Side-chain swaps in a minibinder against trans-aconitate 2-methyltransferase

The surface this binder covered on bacterial trans-aconitate 2-methyltransferase was a patchwork of helices and loops, with aromatic and methionine side chains lying among acidic ones. The binder was a 64-residue design of three helices, all of which touched the target. Nothing here was measured in an experiment: the structures and binding effects are all computational predictions.

Target sequence: MTDIWSPNLYDGKHSFVWKFGASVIELLSPQPSERILDVGCGTGQLTAQIAESGASVVGLDNSPAMIDEARRLFPEIEFRLADAHDFQTDESFDAVFSNAALHWINEPEKVVRCIAGSLKTNGRMAVEFGGQGNVRHLSGAIEATSQSLLGEVVPHPWYFPSIAEFASLLDRNGLEVTQAAMIDRPTRLEGSDGLRNWVRMFGQHWLTQIPEEKHEQFLTQVEEIARPHLFRDSAWYADYRRIRVLAFRKERGRKQ

Starting binder: ETEEEDKAQALEMMEEAMKYLKMKYEDSLENLKLLREAVKKDATPEELVQTFLKHLEEVKKRHK

The two are predicted to dock like this:
Amino acid sequence: MTDIWSPNLYDGKHSFVWKFGASVIELLSPQPSERILDVGCGTGQLTAQIAESGASVVGLDNSPAMIDEARRLFPEIEFRLADAHDFQTDESFDAVFSNAALHWINEPEKVVRCIAGSLKTNGRMAVEFGGQGNVRHLSGAIEATSQSLLGEVVPHPWYFPSIAEFASLLDRNGLEVTQAAMIDRPTRLEGSDGLRNWVRMFGQHWLTQIPEEKHEQFLTQVEEIARPHLFRDSAWYADYRRIRVLAFRKERGRKQ
Amino acid sequence: ETEEEDKAQALEMMEEAMKYLKMKYEDSLENLKLLREAVKKDATPEELVQTFLKHLEEVKKRHK
């Protein structure tokens, strides 16, 4: 069943999906006088979209290739090569934005501390990334297949928190959550090989542990296990599930 | 339209995949250039996926 908070579900279903797909920037609500940090900016497309509001935006990513490309594409925007776990903070940003990046982090408390330390008092964080249950049928099929072919379950490398887990992490680091949602976003994969291609792109963690001559067997078994859940209407779907959060940095210092 | 949304989604997926793959800097730049050239030539989302996967296989051969 879809999101019960969707008042136009039956009438504006196409328009509704479009609004939610674009809505992390709407949740951020950037203003012309604001200074905003985009954590995990990649090649800068959303950074540039935020900058269209007139805000001063800084993009941060730890990939030299992504940063070089972002600087080429958007030479008037500041991009910094830095690690989200350990970047310099000065409490100078009105907001922090992050989309599709935080599920790659290894030490979530370090990242949250850096985000909090980059915000002004009463500054805000608007983020969306993979949450609890994200790709559970895909990863479940992969893990079952790896147990069958390797004799052990190889765990996925991603950070997919529940709302409770992430809100608790934010709260103990001085960020009060004011909005949170867990959003199912099943996504059509291109072509009859859609699931196989997904595994080739995102499943190298498992594939590199499997002899190359067994890769076709692996992919076929993953498809067989996943098919009852992920194949419909002549297409494969990725069972994405996103956590979306708006939080505010609490006022500093009721100190001494 | 829907086709433009599908292209944008496919590109986003490939950029996410590149972060996971931790490709060498030079190979990552080559991949980005190939994908953007394909977009300029009106590649479909399926063609973008195939371009990415072909490049990944070439990178794996070069670093074997």

Each variant was built on, and compared with, the working design, meaning the best one up to that point.

1. The outcome of K19E was a large predicted loss of binding. On the binder's first helix, K19 had formed a salt bridge with target D61 and rested against target M66. With glutamate there, no reliable bound arrangement emerged, probably because an attraction to D61 had become a repulsion. The starting binder remained the working design.

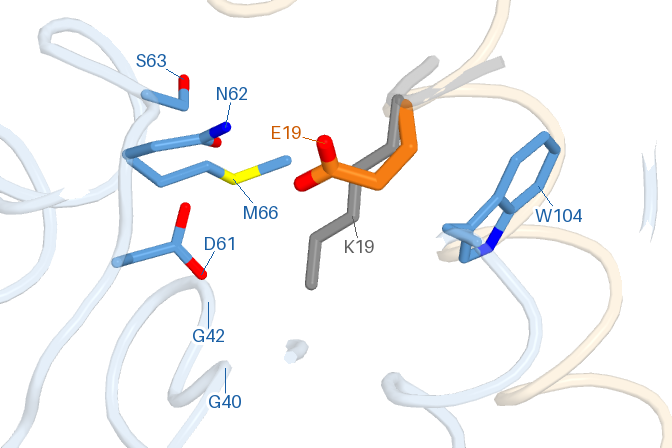
K19E near target D61 and M66, with the old side chain gray, the new one orange and target residues blue. In every panel, a dashed line is a polar contact in that particular model; the text goes by what most predictions agree on, which may be fewer bonds.

2. The E5K, D6H, E12W and P45I form was predicted to grip the target far less tightly, and was dropped. Binder E12 had hydrogen-bonded to target N99, binder D6 and P45 had both sat by target E190, and binder E5 had no steady partner. The variant could not be placed with confidence. A bulky tryptophan may have suited the polar contact poorly, but its effect was not isolated.

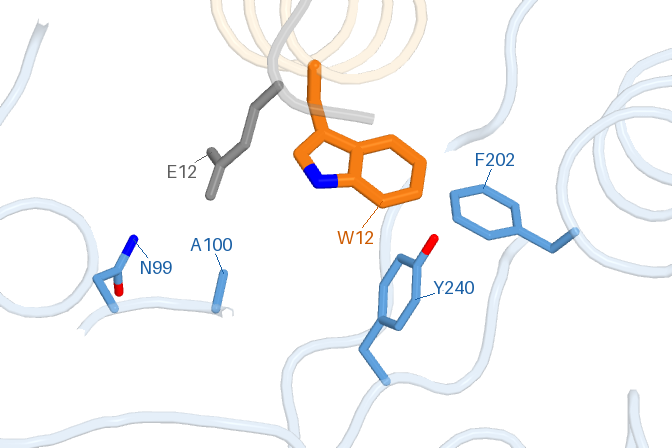
E12W overlaid on the earlier pose, near target N99, A100 and F202.

3. With E12Y, A17W, M18V and S28L, predicted binding weakened sharply, and none was kept. Binder A17 had nestled against target M201 and F202, where tryptophan plausibly would not fit. The other swaps altered the side chains that bonded to target N99, leaned on target M66 and grazed target A65. Without a dependable model of the complex, crowding remained a guess.

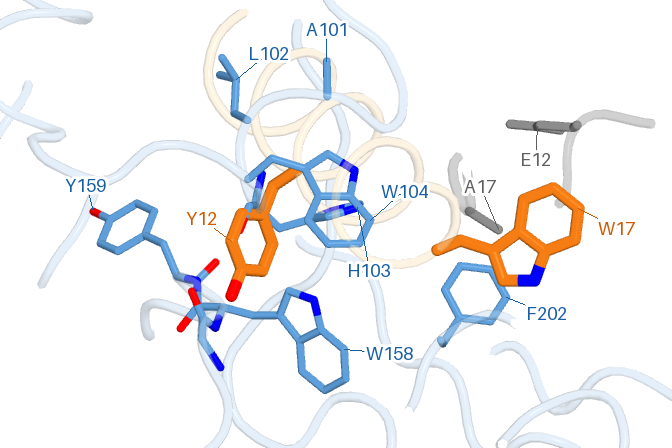
A17W and E12Y overlaid on the earlier pose, near target W104, W158 and F202.

4. The modelled interaction of the E15N, E16L, K19S and K60Q variant lost much of its strength against the working design, which stayed. Binder E15 had hydrogen-bonded to target T43, binder E16 had lain against target F202, and binder K60 had brushed target Q204. Serine at binder position 19 could not preserve the salt bridge to target D61, one likely reason why no convincing pose appeared.

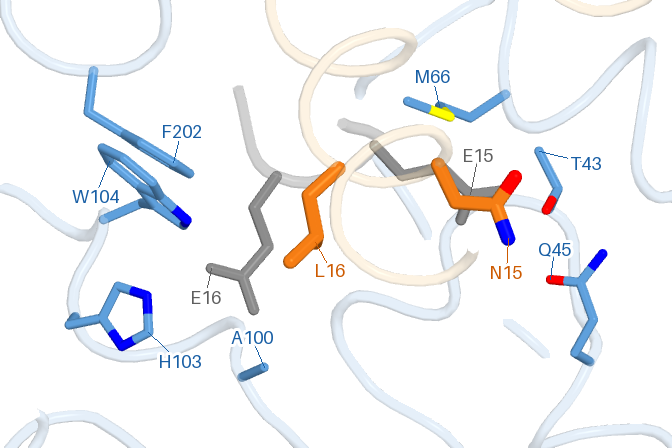
E16L and E15N overlaid on the earlier pose, near target T43, M66 and F202.

5. Here's what R36T and P45D did to this binder: they greatly lowered predicted affinity and were discarded. Threonine removed the second helix's salt bridge to target E69, while aspartate put an acid where the third helix had touched target E190. The binder's placement became uncertain, and either shift toward negative charge could have hurt beside those acidic residues.

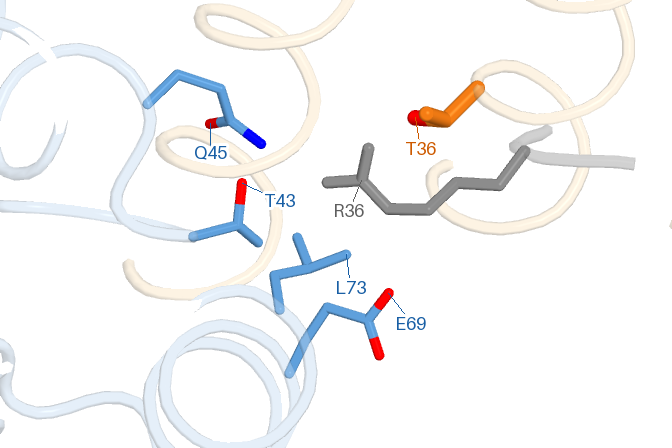
R36T overlaid on the earlier pose, near target Q45 and E69.

6. The outcome of D42G and K54E was a loss of computed binding, so neither was carried forward. Neither binder position, one in a loop and one on the third helix, had a steady target contact before or after. The binder shifted, and its Y20 picked up target W158, but the contacts did not explain the loss.

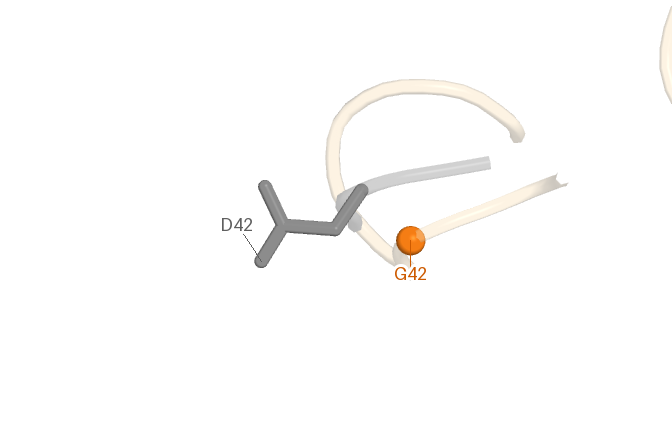
D42G, with no target residue near enough to be drawn.

7. The K19I, E46D, V49T and Q50V form gripped far less tightly in the prediction and was set aside, its bound position unresolved. Isoleucine had no charge to offer target D61. On the binder's third helix, V49 had pressed against target N197, whereas binder E46 and Q50 had only skimmed the surface. The missing salt bridge was again a reasonable suspect, though the other swaps may have contributed.

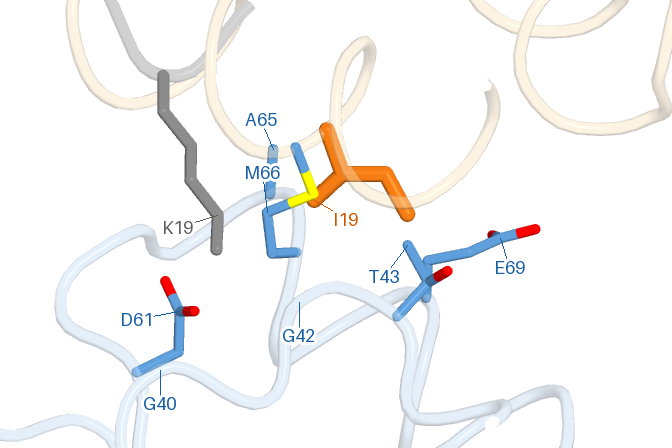
K19I overlaid on the earlier pose, near target D61 and M66.

8. With E5Q, M13R, L21F and L32F, modelled binding weakened greatly, leaving the working design unchanged. Binder M13 had contacted target F202, binder L21 had met target Q204, and binder L32 had lain on target T43 and E69. A new charge at a nonpolar contact, or two rigid rings replacing leucines, might have spoiled the fit, but there was no trustworthy pose to check.

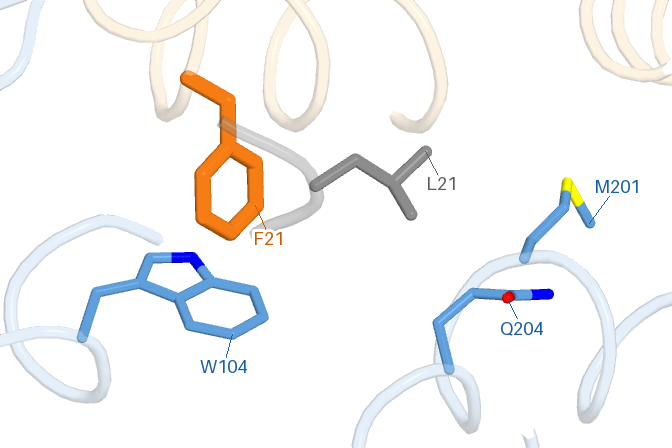
L21F overlaid on the earlier pose, near target W104, M201 and Q204.

9. The interaction made by the M13V and L53R variant was predicted to be far weaker than the working design's, and both swaps were dropped. No clear binding mode was found. Valine may have been too short to reach target F202, and arginine brought a positive charge to where binder L53 had rested on target N197 and the similarly charged R200.

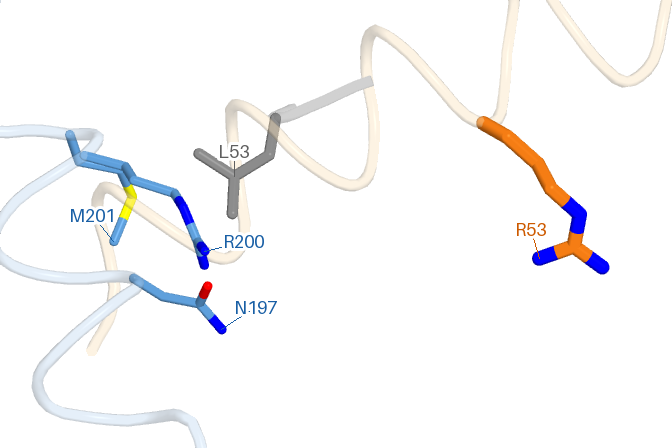
L53R overlaid on the earlier pose, near target N197, R200 and M201.

10. Here's what F52V and L53Y did: they cut predicted affinity steeply and were not retained. These neighbours on the binder's third helix had together covered target N197, R200 and M201. Shrinking one while enlarging the other perhaps broke the match with that target helix, although the new arrangement was too uncertain to interpret.

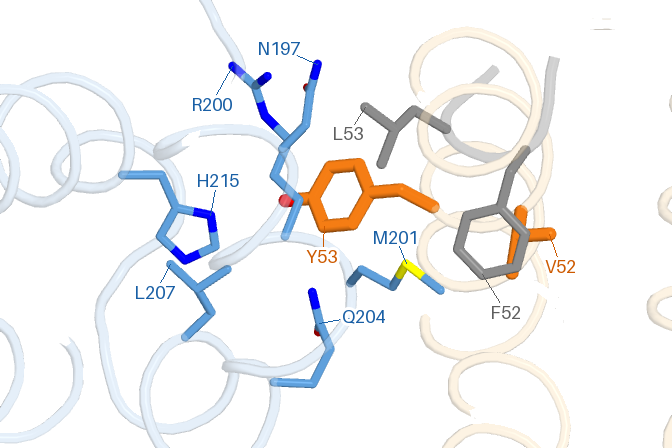
L53Y and F52V with target N197, R200, M201 and Q204.

11. The outcome of R36F and V49L was a large loss of computed binding, and the working design stood. Phenylalanine could not pair with target E69 as arginine had, and leucine added bulk against target N197. As in variant 5, removing the binder's R36 coincided with an unreliable pose, but a second swap again clouded the cause.

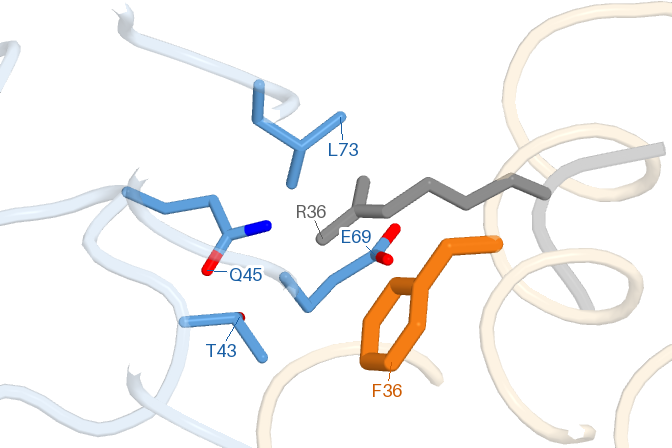
R36F with target Q45, E69 and L73.

12. The Y20D form was predicted to grip the target far more tightly, and it became the working design. On the binder's first helix, tyrosine had touched target W104, P157 and H205 and hydrogen-bonded to the H205 backbone. Aspartate instead hydrogen-bonded to target W104 and W158 and sat against both, as well as target F202. Binder A8 also gained contact with target F16, and binder K19 with target W104. A tryptophan's ring NH can donate a hydrogen bond, so an aromatic patch can accommodate a carboxylate. The gain probably reflected closer engagement of this cluster.

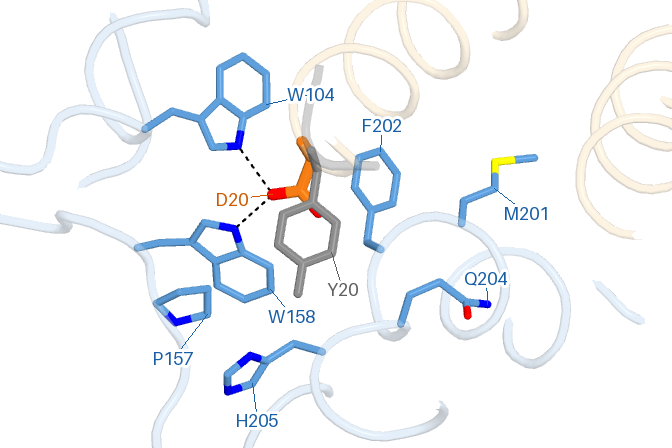
Y20D among target W104, P157, W158, F202 and H205.

13. With E4W, E15D, E46R and Q50R, predicted binding fell far below that of the Y20D design, which was kept. There, binder E15 had hydrogen-bonded to target Y10 and T43 and leaned on target W18, while the other three positions made only glancing contact. The shorter aspartate may have fallen out of reach, but with four swaps and no credible pose, the cause stayed open.

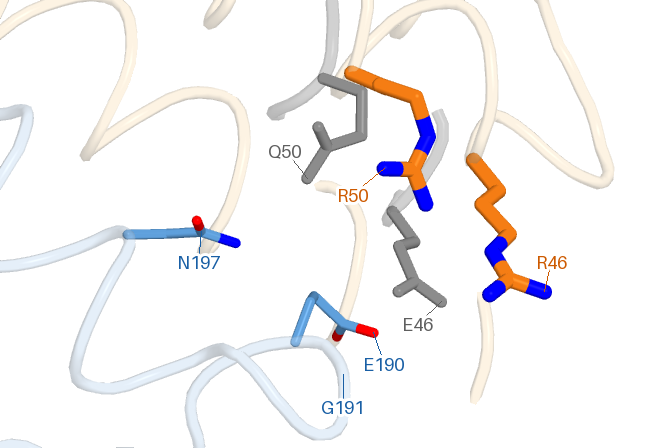
E46R and Q50R overlaid on the earlier pose, near target E190, G191 and N197.

14. The computed interaction of the M18V and R36D variant lost a great deal of strength, and it was discarded with no settled placement. Binder M18 had lain against target M66, and binder R36 had bridged to target E69 while touching target Y10 and R72. Aspartate would have removed the like-charge pairing with R72 but created one with E69. Valine, shorter than methionine and less comfortable in a helix, may have added to the damage.

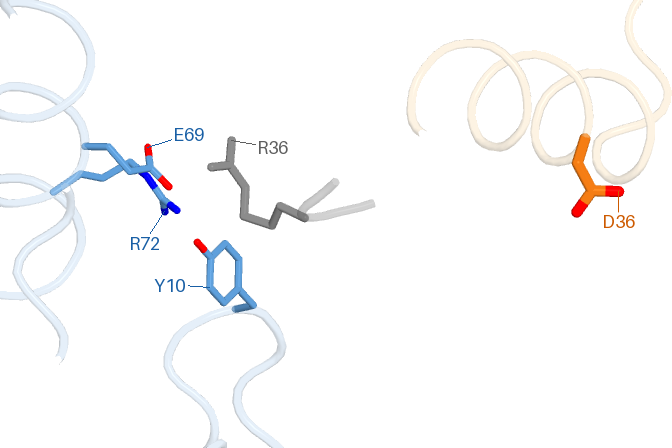
R36D overlaid on the earlier pose, near target Y10, E69 and R72.

15. Here's what E15F and L21N did to this binder: they raised predicted affinity, and both joined Y20D in the working design. Phenylalanine gave up the hydrogen bonds to target Y10 and T43 and settled against target W5 and W18. Asparagine traded contact with target Q204 for a hydrogen bond to the backbone of target M201. Binder L35 also reached target W5, while binder R36 stopped leaning on target R72. The aromatic packing, the new hydrogen bond or both could have supplied the gain.

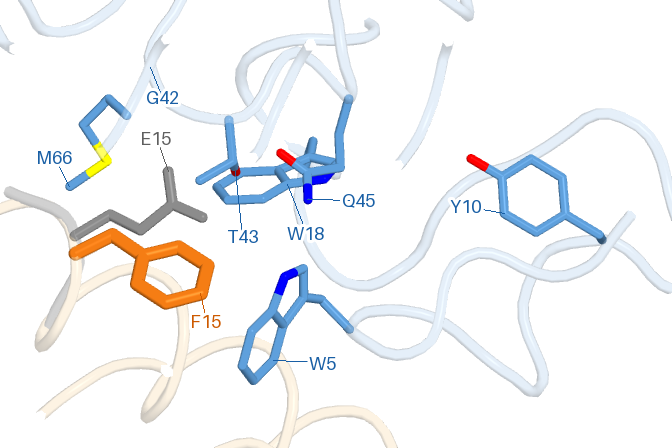
E15F with target W5, Y10, W18 and T43.

16. The outcome of D6R, M14A, D20Y and L56F was a gain in predicted binding, and all four were carried forward. Arginine turned a like-charge encounter with target E190 into a salt bridge, albeit close to target R188. Binder F56 lay against target Q204, which leucine had only grazed, and binder position 14 still hardly touched target M201. The restored tyrosine contacted target W104, W158 and F202 and hydrogen-bonded to W158, resembling the aspartate more than the original tyrosine. Elsewhere, binder M13 gained target L189 and W198, while binder E16 and K19 lost target W104. No swap was isolated, so this did not show that tyrosine itself beat aspartate.

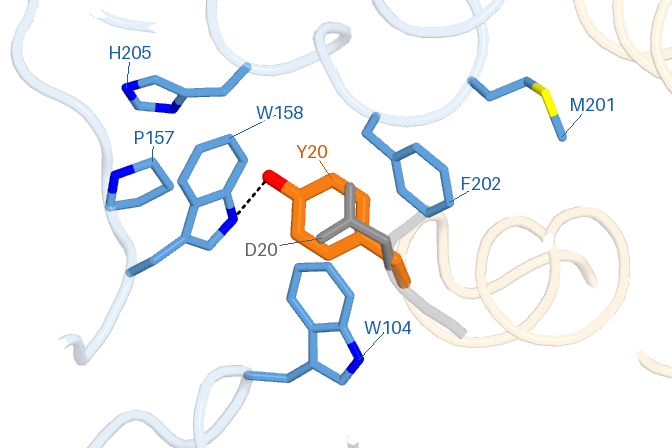
D20Y among target W104, W158 and F202.

17. The Q9H, F15E, Y20F and S28A form was predicted to grip about as tightly, so the working design stayed. Histidine exchanged a hydrogen bond to the backbone of target R188 for contact with target T187. Glutamate left target W5 but hydrogen-bonded to target T43. Binder F20 kept the aromatic contacts and added target P157, losing the hydrogen bond to target W158, and binder position 28 still just brushed target A65. The swaps may each have been neutral, or their effects may have cancelled.

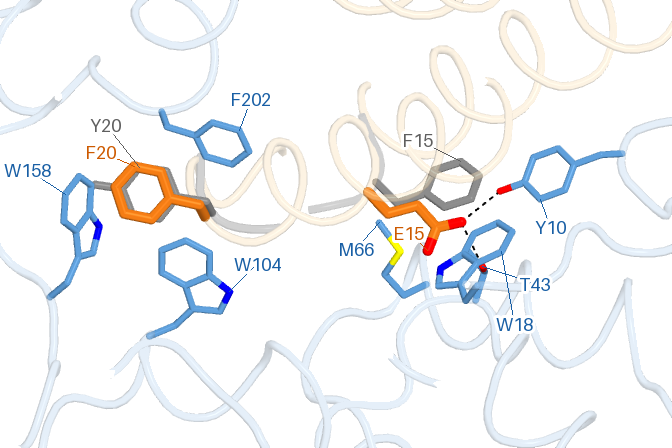
Y20F and F15E with target T43, M66, W104, W158 and F202.

The best design overall was variant 16, with a confidently modelled interface and far better predicted binding than the start. Its net changes were D6R, M14A, E15F, L21N and L56F, position 20 having returned to tyrosine.

Final binder: ETEEERKAQALEMAFEAMKYNKMKYEDSLENLKLLREAVKKDATPEELVQTFLKHFEEVKKRHK

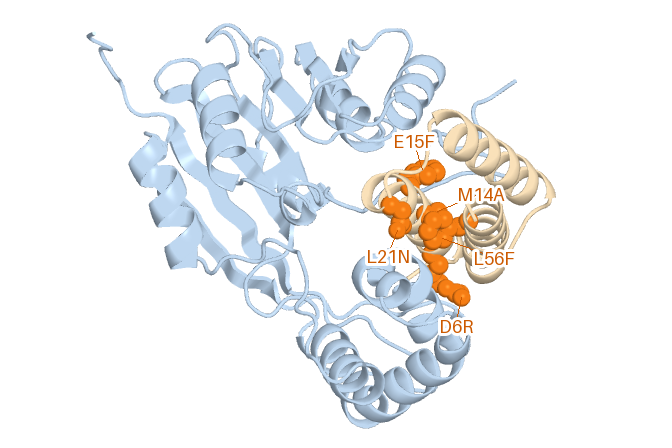
The final complex, with the target pale blue, the binder pale orange and side chains that differ from the start as orange spheres.

The predictions favored a first helix seated against the target's aromatic residues. Binder position 20 did well when it engaged target W104, W158 and F202 together, which aspartate, tyrosine and phenylalanine each managed in a particular sequence background. Nearby, the best binder kept a flexible M13 and a small A17 against target M201 and F202, and offered N21 to the backbone of target M201. Its F15 met target W5, although glutamate served there in a comparable variant. On the third helix, hydrophobic binder residues V49, F52, L53 and F56 covered the target from N197 to Q204.

The predictions also favored positive side chains opposite the target's acids: binder K19 with target D61, binder R36 with target E69 and, more tentatively, binder R6 with target E190. The clearest thing to avoid was charge reversal at binder position 19. Combined swaps also argued, less directly, against removing the binder's R36, replacing its M13 or M18, enlarging its A17, or putting arginine or tyrosine at position 53.